# Editing an antibody Fv against a bacterial trigger factor domain protein

The starting design was an antibody Fv modelled against a mostly helical surface of a bacterial trigger factor C-terminal domain-containing protein.

Target: MNKEMSLDVALDIIGTLRMMKIDEISEEKDENRKKILQKELSVLNTEEKIANGLLQFEVSENVRLSVMDKIENYYAPKLKAYYAAQ

Starting design: VH: QVQLQQSGPRLVRPSQTLSLTCAISGDSVNSAHVFWSWIRQSPSRGLEWLGRTARGPIPIDDYAVSVKSRITVNPDTSRNQFTLQLNSVTPEDTALYYCARSQIRIFPSSKKSYYWGQGTLVTVSS VL: QSALTQPASVSGSPGQSITISCTGTSSDMGDDNHISWYQQHPDKAPKVLLYEVSKRPSGVSSRFSGSKSGNTASLTISGLQAEDQADYHCSSRADEEPWVFGGGTKLTVL

Structure prediction before any mutation:
């Protein structure tokens, strides 16, 4: 079974990353770095909406599953490494 | 306000399993972004971290290399507590055992909080 | 053997400043900012004074400050008071374990 992550868990992970990015932007003084961080936040915002089904237009199930896969296999390991480093 | 209350036996015989309990008030053992840990202290080795668990969407279970083959840290949602099980104890496991809560700091602007239990002195002897 | 090296004891007089060092290897302390300091009075659990090298939890006096240079972290206690007499421990993250501790330093206030 390749689908192991529930939607609730996926939304918690990407939601945590969004909030971390928002906090990082608020602390950043350098305008060039802030622009980079804002672009990263825009990507996270879009991906959360795709996963949660909150876009104003339908996305294909393949696109939504691709985002769910990225949350499980890219974002979750990054967040886990961050937690483990504490 | 978070409080950690420890309980468990004060005397354990060699080769048996040491079991200690840490009851949590003011927080949930399932709270996200928290580590629940066990640490011990002895005159010969000082403070020694044993293991930790984190619940929620990013579960983590880590154990110290020196005890990894013998230790389990188990959360218990129904009783809002977490336990230490240390198998096959020897007199070298005699120590003052503490449970602890530490916050995983996910926001650079926020502060961390730490709470420790009162300690349980466990003697391992015949 | 403790992973982090602290002096066994230090002493100072009321009103003075003292510094306690904590030295590890580059693998235990290099670029890692997860250095913490703990105060422990007799028969009490350790209390966190500092985390992430120099940050204070709420309720900890500004007389406690911390720094790190290379593989050595330092706790400085300014305006030394009688109640500062205690054991002080440092901790860091290591490659294989999230917490390694120093051997502790006994501070005597004369």
């Amino acid at each position: 079974m390749n689908k192991e992550m529930s939607l609730d868990v996926a939304l918690d992970i990407i939601g945590t990353l969004r909030m971390m990015k928002i906090d990082e932007i608020s602390e950043e003084k350098d305008e060039n770095r802030k622009k980079i961080l804002q672009k990263e936040l825009s990507v996270l915002n879009t991906e959360e909406k795709i996963a949660n089904g909150l876009l104003q237009f339908e996305v294909s199930e393949n696109v939504r599953l691709s985002v769910m896969d990225k949350i499980e296999n890219y974002y979750a390991p990054k967040l886990k490494a961050y937690y483990a480093a504490q | 306000q978070v409080q950690l209350q420890q309980s468990g036996p004060r005397l354990v015989r060699p080769s048996q399993t040491l079991s200690l309990t840490c009851a949590i008030s003011g927080d949930s053992v399932n709270s996200a972004h928290v580590f629940w840990s066990w640490i011990r202290q002895s005159p010969s080795r000082g403070l020694e971290w044993l293991g930790r668990t984190a619940r929620g969407p990013i579960p983590i279970d880590d154990y110290a290399v020196s005890v990894k083959s013998r230790i389990t840290v188990n959360p218990d949602t129904s009783r809002n507590q977490f336990t230490l099980q240390l198998n096959s104890v020897t007199p070298e496991d005699t120590a003052l055992y503490y449970c602890a809560r530490s916050q995983i700091r996910i926001f650079p602007s926020s502060k961390k909080s730490y709470y420790w239990g009162q300690g349980t002195l466990v003697t391992v002897s015949s | 053997q403790s992973a982090l090296t602290q002096p066994a004891s230090v002493s100072g007089s009321p009103g003075q400043s003292i510094t306690i060092s904590c030295t590890g290897t580059s693998s235990d302390m290099g670029d890692d900012n997860h250095i913490s300091w703990y105060q422990q009075h007799p028969d009490k659990a350790p209390k966190v004074l500092l985390y992430e090298v120099s940050k204070r939890p709420s309720g900890v006096s500004s007389r406690f400050s911390g720094s790190k240079s290379g593989n050595t972290a330092s706790l400085t206690i300014s305006g030394l008071q009688a109640e500062d007499q205690a054991d002080y421990h440092c901790s860091s993250r290591a490659d294989e374990e999230p917490w390694v501790f120093g051997g502790g330093t006994k501070l005597t206030v004369l």

Numbering is sequential along each chain. Binder residues are marked VH or VL, and unmarked residues belong to the target.

The interface centred on Y83, which all three VH binding loops touched. In CDR-H2, VH I58 lay among I13, A76, L79, K80 and Y83, while CDR-H3 reached across M19, M20, D23 and E27. VH R52, VL H34 and VL R93 hydrogen-bonded to the backbone of the target's tail, A84 to Q86.

Every structure and every effect on binding here was computed rather than measured. Each mutant was compared with the parent sequence, meaning the best design up to that point.

## VH I58Q+R105K

VH I58 occupied the largely nonpolar patch beside Y83, and the backbone of VH R105, in CDR-H3, hydrogen-bonded to Y82 and Q86. The pair was predicted to be a large setback.

The mutant could not be placed reliably, so its contacts were unknown. A polar amide may have suited the patch poorly, but neither edit was tested alone.

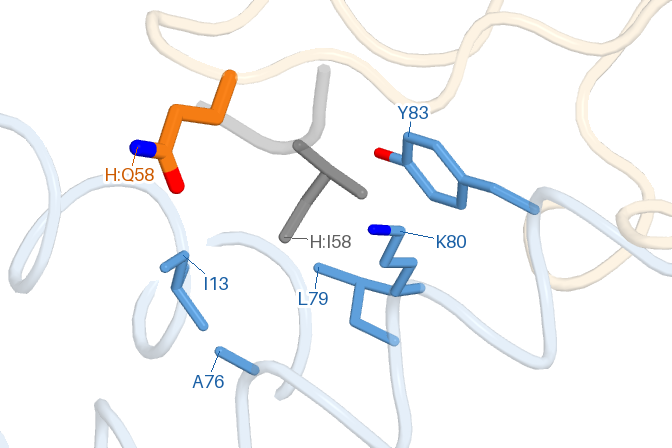
VH I58Q laid onto the parent's pose near I13, L79 and Y83, with the old side chain gray, the new one orange and target residues blue. Here and below, any dashes link polar atoms that lie close in one sampled model; some don't hold up in repeat predictions, and the text doesn't count them.

## VH I106W + VL H34N+R93Q

VH I106 rested against M20, Y82 and Y83. VL H34 in CDR-L1 and VL R93 in CDR-L3 both bonded to the A85 backbone. With these edits, the binder was expected to grip far worse.

No trustworthy pose emerged. Tryptophan may have crowded the helices, or the shorter VL side chains may have failed to reach the tail.

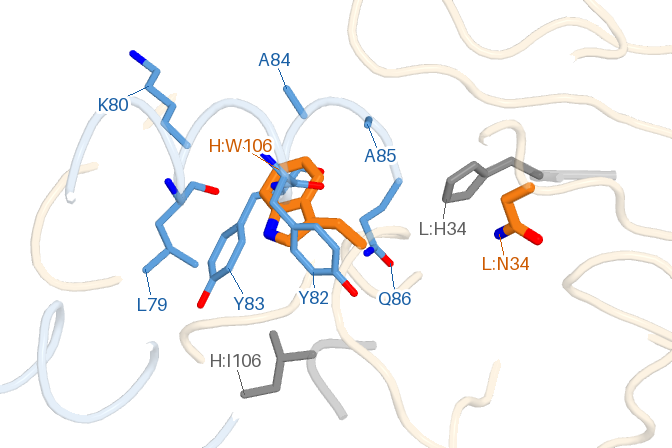
VH I106W and VL H34N laid onto the parent's pose near Y82, Y83, A85 and Q86.

## VH I58V+R105P

VH I58 sat between I13 and Y83, and VH R105 made backbone bonds to Y82 and Q86. The prediction was a better binder, and this mutant became the parent sequence.

Valine kept all of isoleucine's neighbours, while proline kept only the Y82 bond. VH P57 gained contact with I13 and VL R93 a bond to the A84 backbone, although VH F107 left M20 and VH S109 lost its backbone bond to D23. A smaller nonpolar residue may have seated CDR-H2 better, or proline may have stiffened CDR-H3.

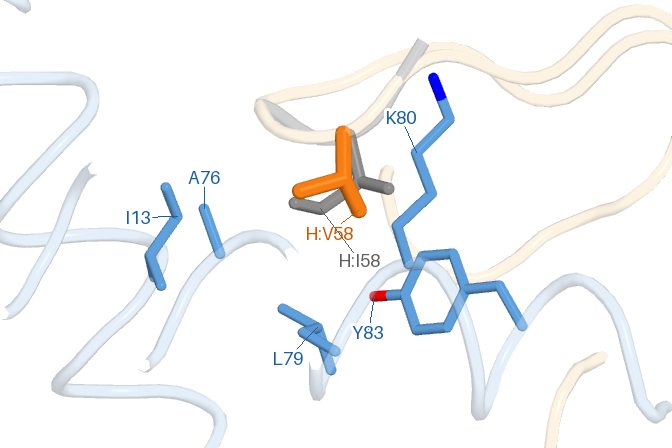
VH I58V among I13, A76, L79, K80 and Y83.

## VH P57I+I60M+I106T

In CDR-H2, VH P57 touched D12 and I13, and VH I60 touched K80, Y83 and A84. VH I106 now lay against T16 and M20. The combination was a predicted setback.

The new isoleucine kept proline's partners, but methionine lost K80 and threonine lost M20. Thinner packing was a plausible cause.

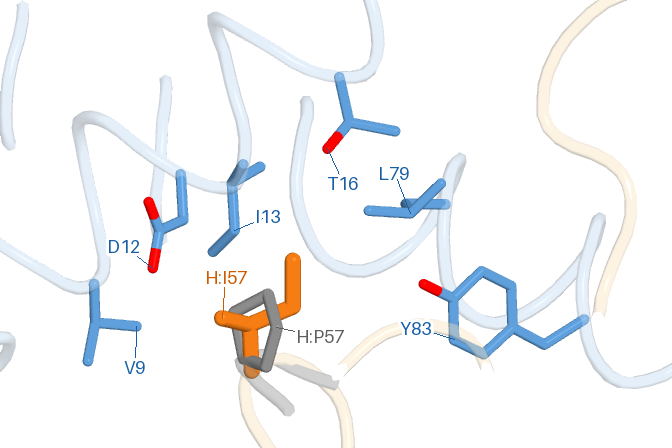
VH P57I near V9, D12, I13 and T16.

## VH I104L+I106L + VL R93K

In CDR-H3, VH I104 touched Y83 and VH I106 touched T16 and M20, while VL R93 bonded to the backbone of A84 and A85. With these edits, the modelled grip was worse.

The pose was too uncertain to show why. Even conservative swaps change geometry: leucine branches differently from isoleucine, and lysine lacks arginine's flat array of hydrogen-bond donors.

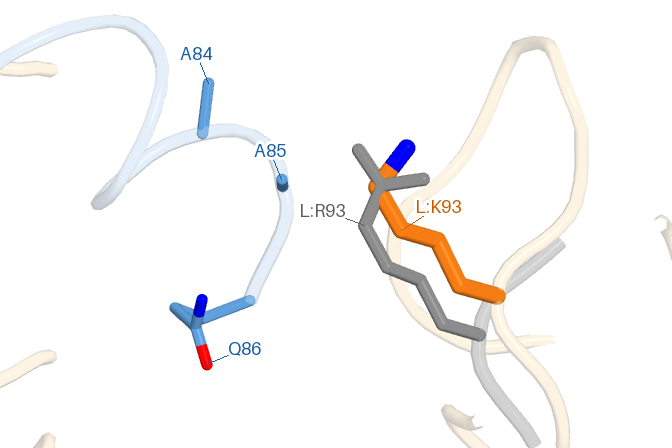
VL R93K beside A84, A85 and Q86.

## VH P57T+F107R

VH P57 lay against D12 and I13, and VH F107 against M19. The computed verdict was a worse binder.

Threonine kept the same partners, arginine added a salt bridge to D23, and VH P108 reached E27. However, VH V58 lost A76 and VL R93 lost its A84 bond. Removing proline may have loosened CDR-H2 enough to outweigh the new charge pair.

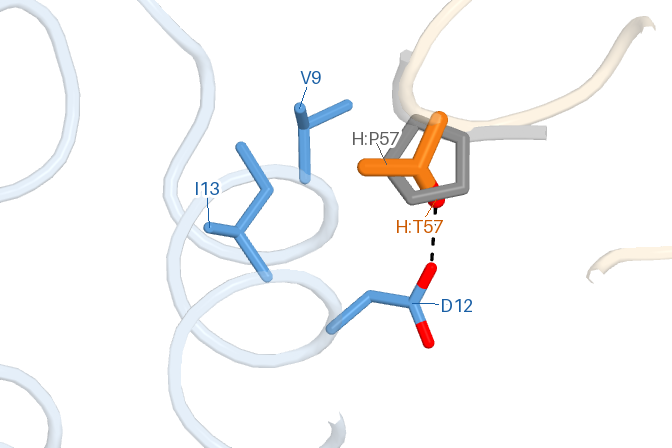
VH P57T beside V9, D12 and I13.

## VH G56S+I60L

VH G56, in CDR-H2, had no consistent target contact, while VH I60 touched K80, Y83 and A84. The pair was predicted to be a large improvement and joined the parent sequence.

VH S56 made a backbone hydrogen bond to Y83, and leucine kept isoleucine's partners. Nearby, VH A54 met Y83, VH P57 reached L79, and VH H33 bonded to T16. Such scattered gains suggested that the whole loop had settled more closely, perhaps because serine allows fewer backbone shapes than glycine, though leucine could also have contributed.

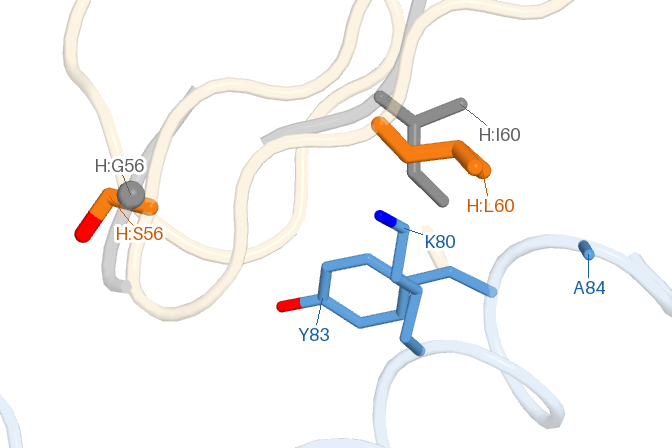
VH G56S+I60L beside K80, Y83 and A84.

## VH H33S+I106Y

VH H33, in CDR-H1, hydrogen-bonded to T16 and Y83, and VH I106 touched T16 and M20. With these edits, the binder was expected to hold far less well.

Serine kept the Y83 bond but lost T16. Tyrosine added M19, yet VH F107 came away from M19 and D23, and VH P105 from Q86. The bulky ring may have displaced its neighbours, while serine seemed too short to bridge the helices.

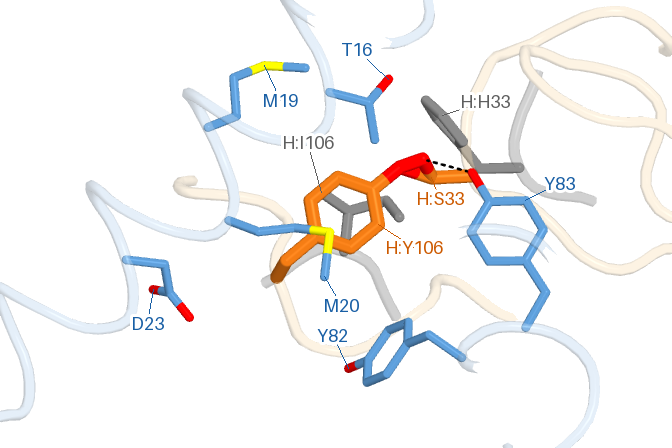
VH H33S+I106Y near T16, M19, M20 and Y83.

## VH F107L+P108R+Y114H

In CDR-H3, VH F107 lay against M19 and D23, VH P108 only grazed D23, and VH Y114 had no lasting target contact. The prediction was a better binder, so all three edits entered the parent sequence.

Leucine kept phenylalanine's partners, and VH H114 stayed out of contact. VH R108 made a backbone bond to D23 and rested against E27. Replacing proline frees a backbone NH, and a positive residue plausibly suited this acidic stretch, but no edit's share was isolated.

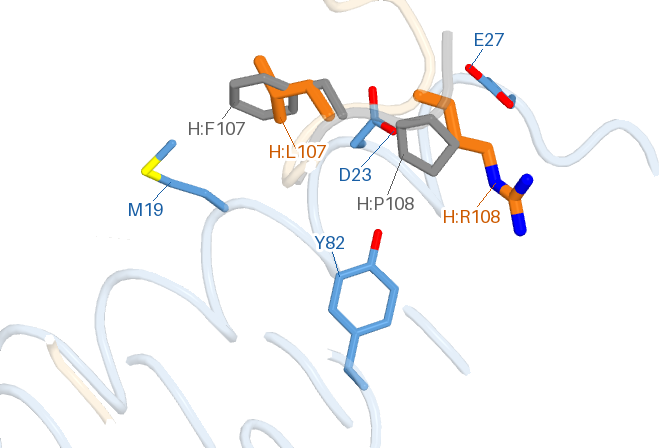
VH F107L+P108R near M19, D23 and E27.

## VH R52S+V58T

VH R52, in CDR-H2, bonded to the backbone of A84 and Q86, and VH V58 filled the patch beside Y83. These edits were computed to be a large setback.

Serine lost hold of the tail, threonine lost I13 and A76, and VH P105 left Q86. Serine probably lacked the reach, while threonine, although shaped like valine, brought a hydroxyl into nonpolar surroundings.

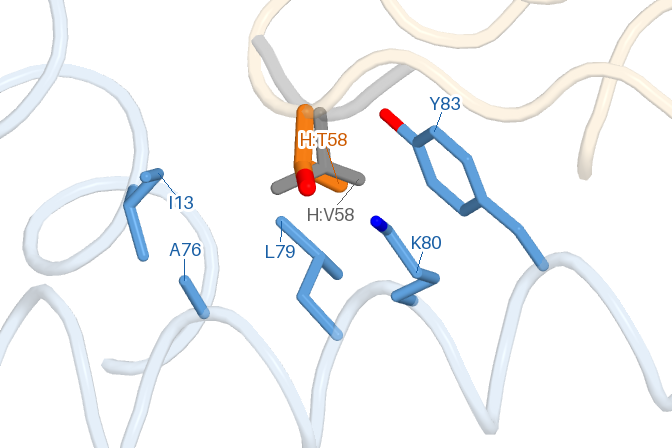
VH V58T among I13, A76, L79, K80 and Y83.

## VH H33N+P105N

VH H33 bridged T16 and Y83, while VH P105 made a backbone bond to Y82 and touched Q86. With both changed to asparagine, the predicted grip weakened.

The Y83 and Y82 bonds survived, but these positions lost T16 and Q86. Like serine earlier, asparagine apparently could not span the gap that histidine did.

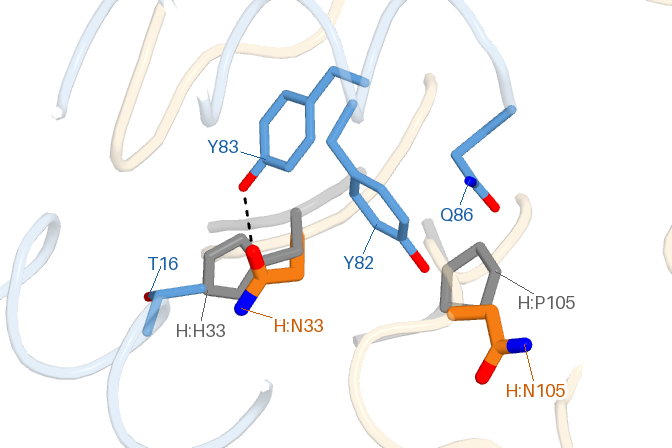
VH H33N+P105N near T16, Y82, Y83 and Q86.

## VH S56G+V58I

VH S56 made a backbone bond to Y83, and VH V58 sat in the adjoining patch. Restoring their starting residues gave a worse binder in the prediction.

Isoleucine matched valine's contacts, but glycine lost the Y83 bond, VH P57 lost L79, and VH L60 lost Y83. This fitted the idea that serine helped shape the loop, without excluding a cost from the larger isoleucine.

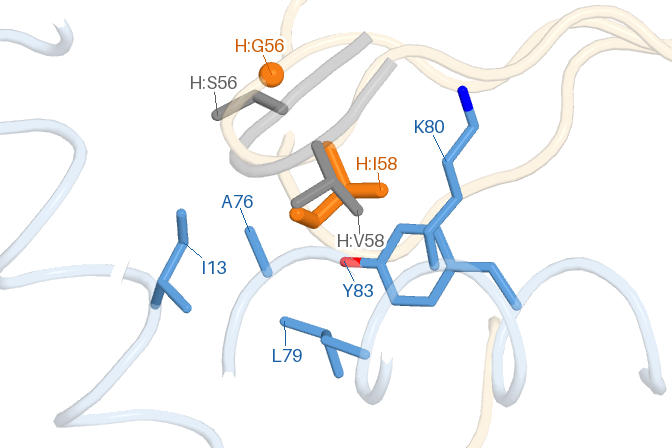
VH S56G+V58I near I13, L79, K80 and Y83.

## VH P57K+R108K

VH P57 touched D12, I13 and L79, and VH R108 engaged D23 and E27. The pair was predicted to be a large setback.

VH K57 touched V9 and D12 instead, and VH K108 kept the D23 bond but lost E27. VH S56 touched Y83 without bonding, VH A54 left Y83, and VH H33 lost its T16 bond. These losses suggested that proline had supported the shape of CDR-H2.

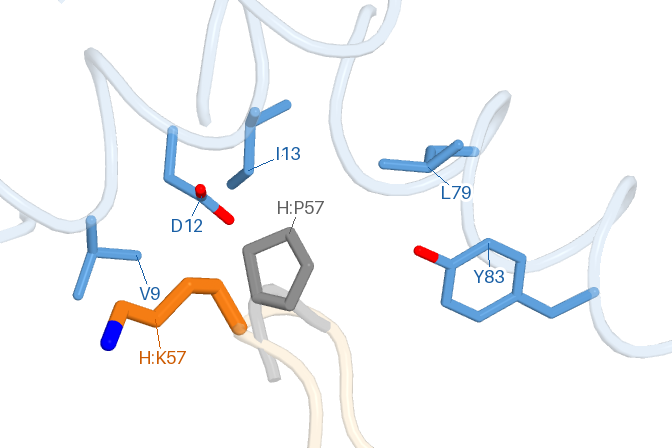
VH P57K near V9, D12, I13, L79 and Y83.

## VH P57D+P105G+L107F

VH P57 lay against D12, I13 and L79, VH P105 engaged Y82 and Q86, and VH L107 touched M19 and D23. With these edits, the expected grip was far worse.

There was no dependable pose to interpret. Aspartate may have repelled D12, and removing both prolines may have made the loops too flexible.

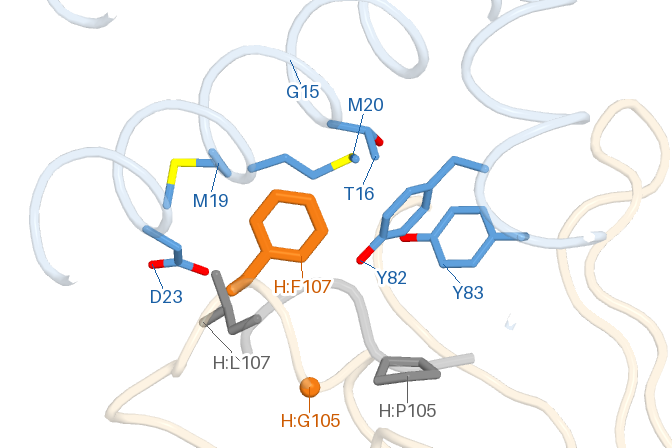
VH P105G+L107F near M19, D23, Y82 and Y83.

## VH P105R+L107R

VH P105 bonded to Y82 and touched Q86, while VH L107 rested against M19 and D23. The prediction was a neutral change, and the parent sequence stayed.

VH R105 kept the backbone bond but lost Q86. VH R107 kept leucine's partners and formed a salt bridge with D23. Gain and loss may have cancelled, or both may have mattered little.

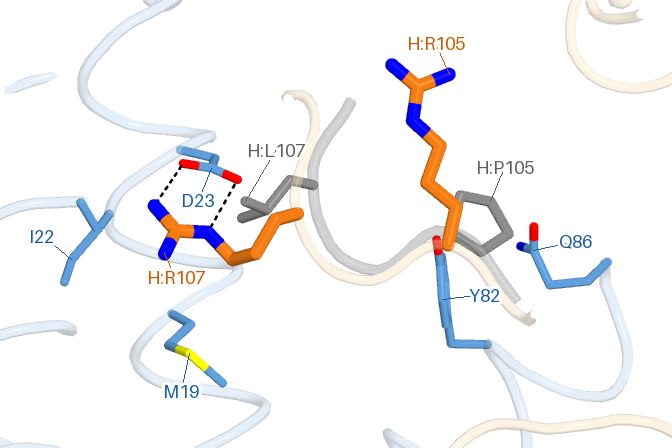
VH P105R+L107R near M19, D23, Y82 and Q86.

## VH G56S+I58V+I60L+R105P+F107L+P108R+Y114H

The best design carried these edits, with VL unchanged. It was predicted to bind far better than the start, and its interface was modelled confidently.

Final design: VH: QVQLQQSGPRLVRPSQTLSLTCAISGDSVNSAHVFWSWIRQSPSRGLEWLGRTARSPVPLDDYAVSVKSRITVNPDTSRNQFTLQLNSVTPEDTALYYCARSQIPILRSSKKSHYWGQGTLVTVSS VL: QSALTQPASVSGSPGQSITISCTGTSSDMGDDNHISWYQQHPDKAPKVLLYEVSKRPSGVSSRFSGSKSGNTASLTISGLQAEDQADYHCSSRADEEPWVFGGGTKLTVL

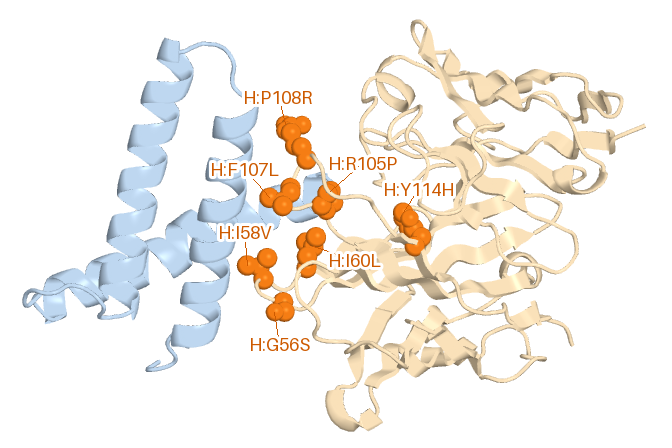
The final complex, with the target pale blue, the binder pale orange and side chains that differ from the start as orange spheres.

## What this target wanted from a binder

Because edits always came in groups, preferences at single positions remained inferences. The predictions favored a closely fitted CDR-H2 around Y83: serine at VH 56, proline at VH 57, a compact nonpolar valine at VH 58 and leucine at VH 60. They also favored side chains able to reach hydrogen-bond partners, with VH H33 bridging T16 and Y83, and VH R52 and VL R93 holding the tail's backbone.

In CDR-H3, they favored isoleucine at VH 104 and 106, and arginine at VH 108 beside D23 and E27. VH 105 and 107 seemed more tolerant, with arginines doing about as well as proline and leucine.

The changes to avoid appeared to be polar residues at VH 58, replacement of VH P57, large aromatics at VH 106, and shorter side chains at VH 33 or 52. Neither mutant with a salt bridge from VH 107 to D23 improved predicted binding, so preserving the fit around Y83 looked more valuable than adding that charge pair.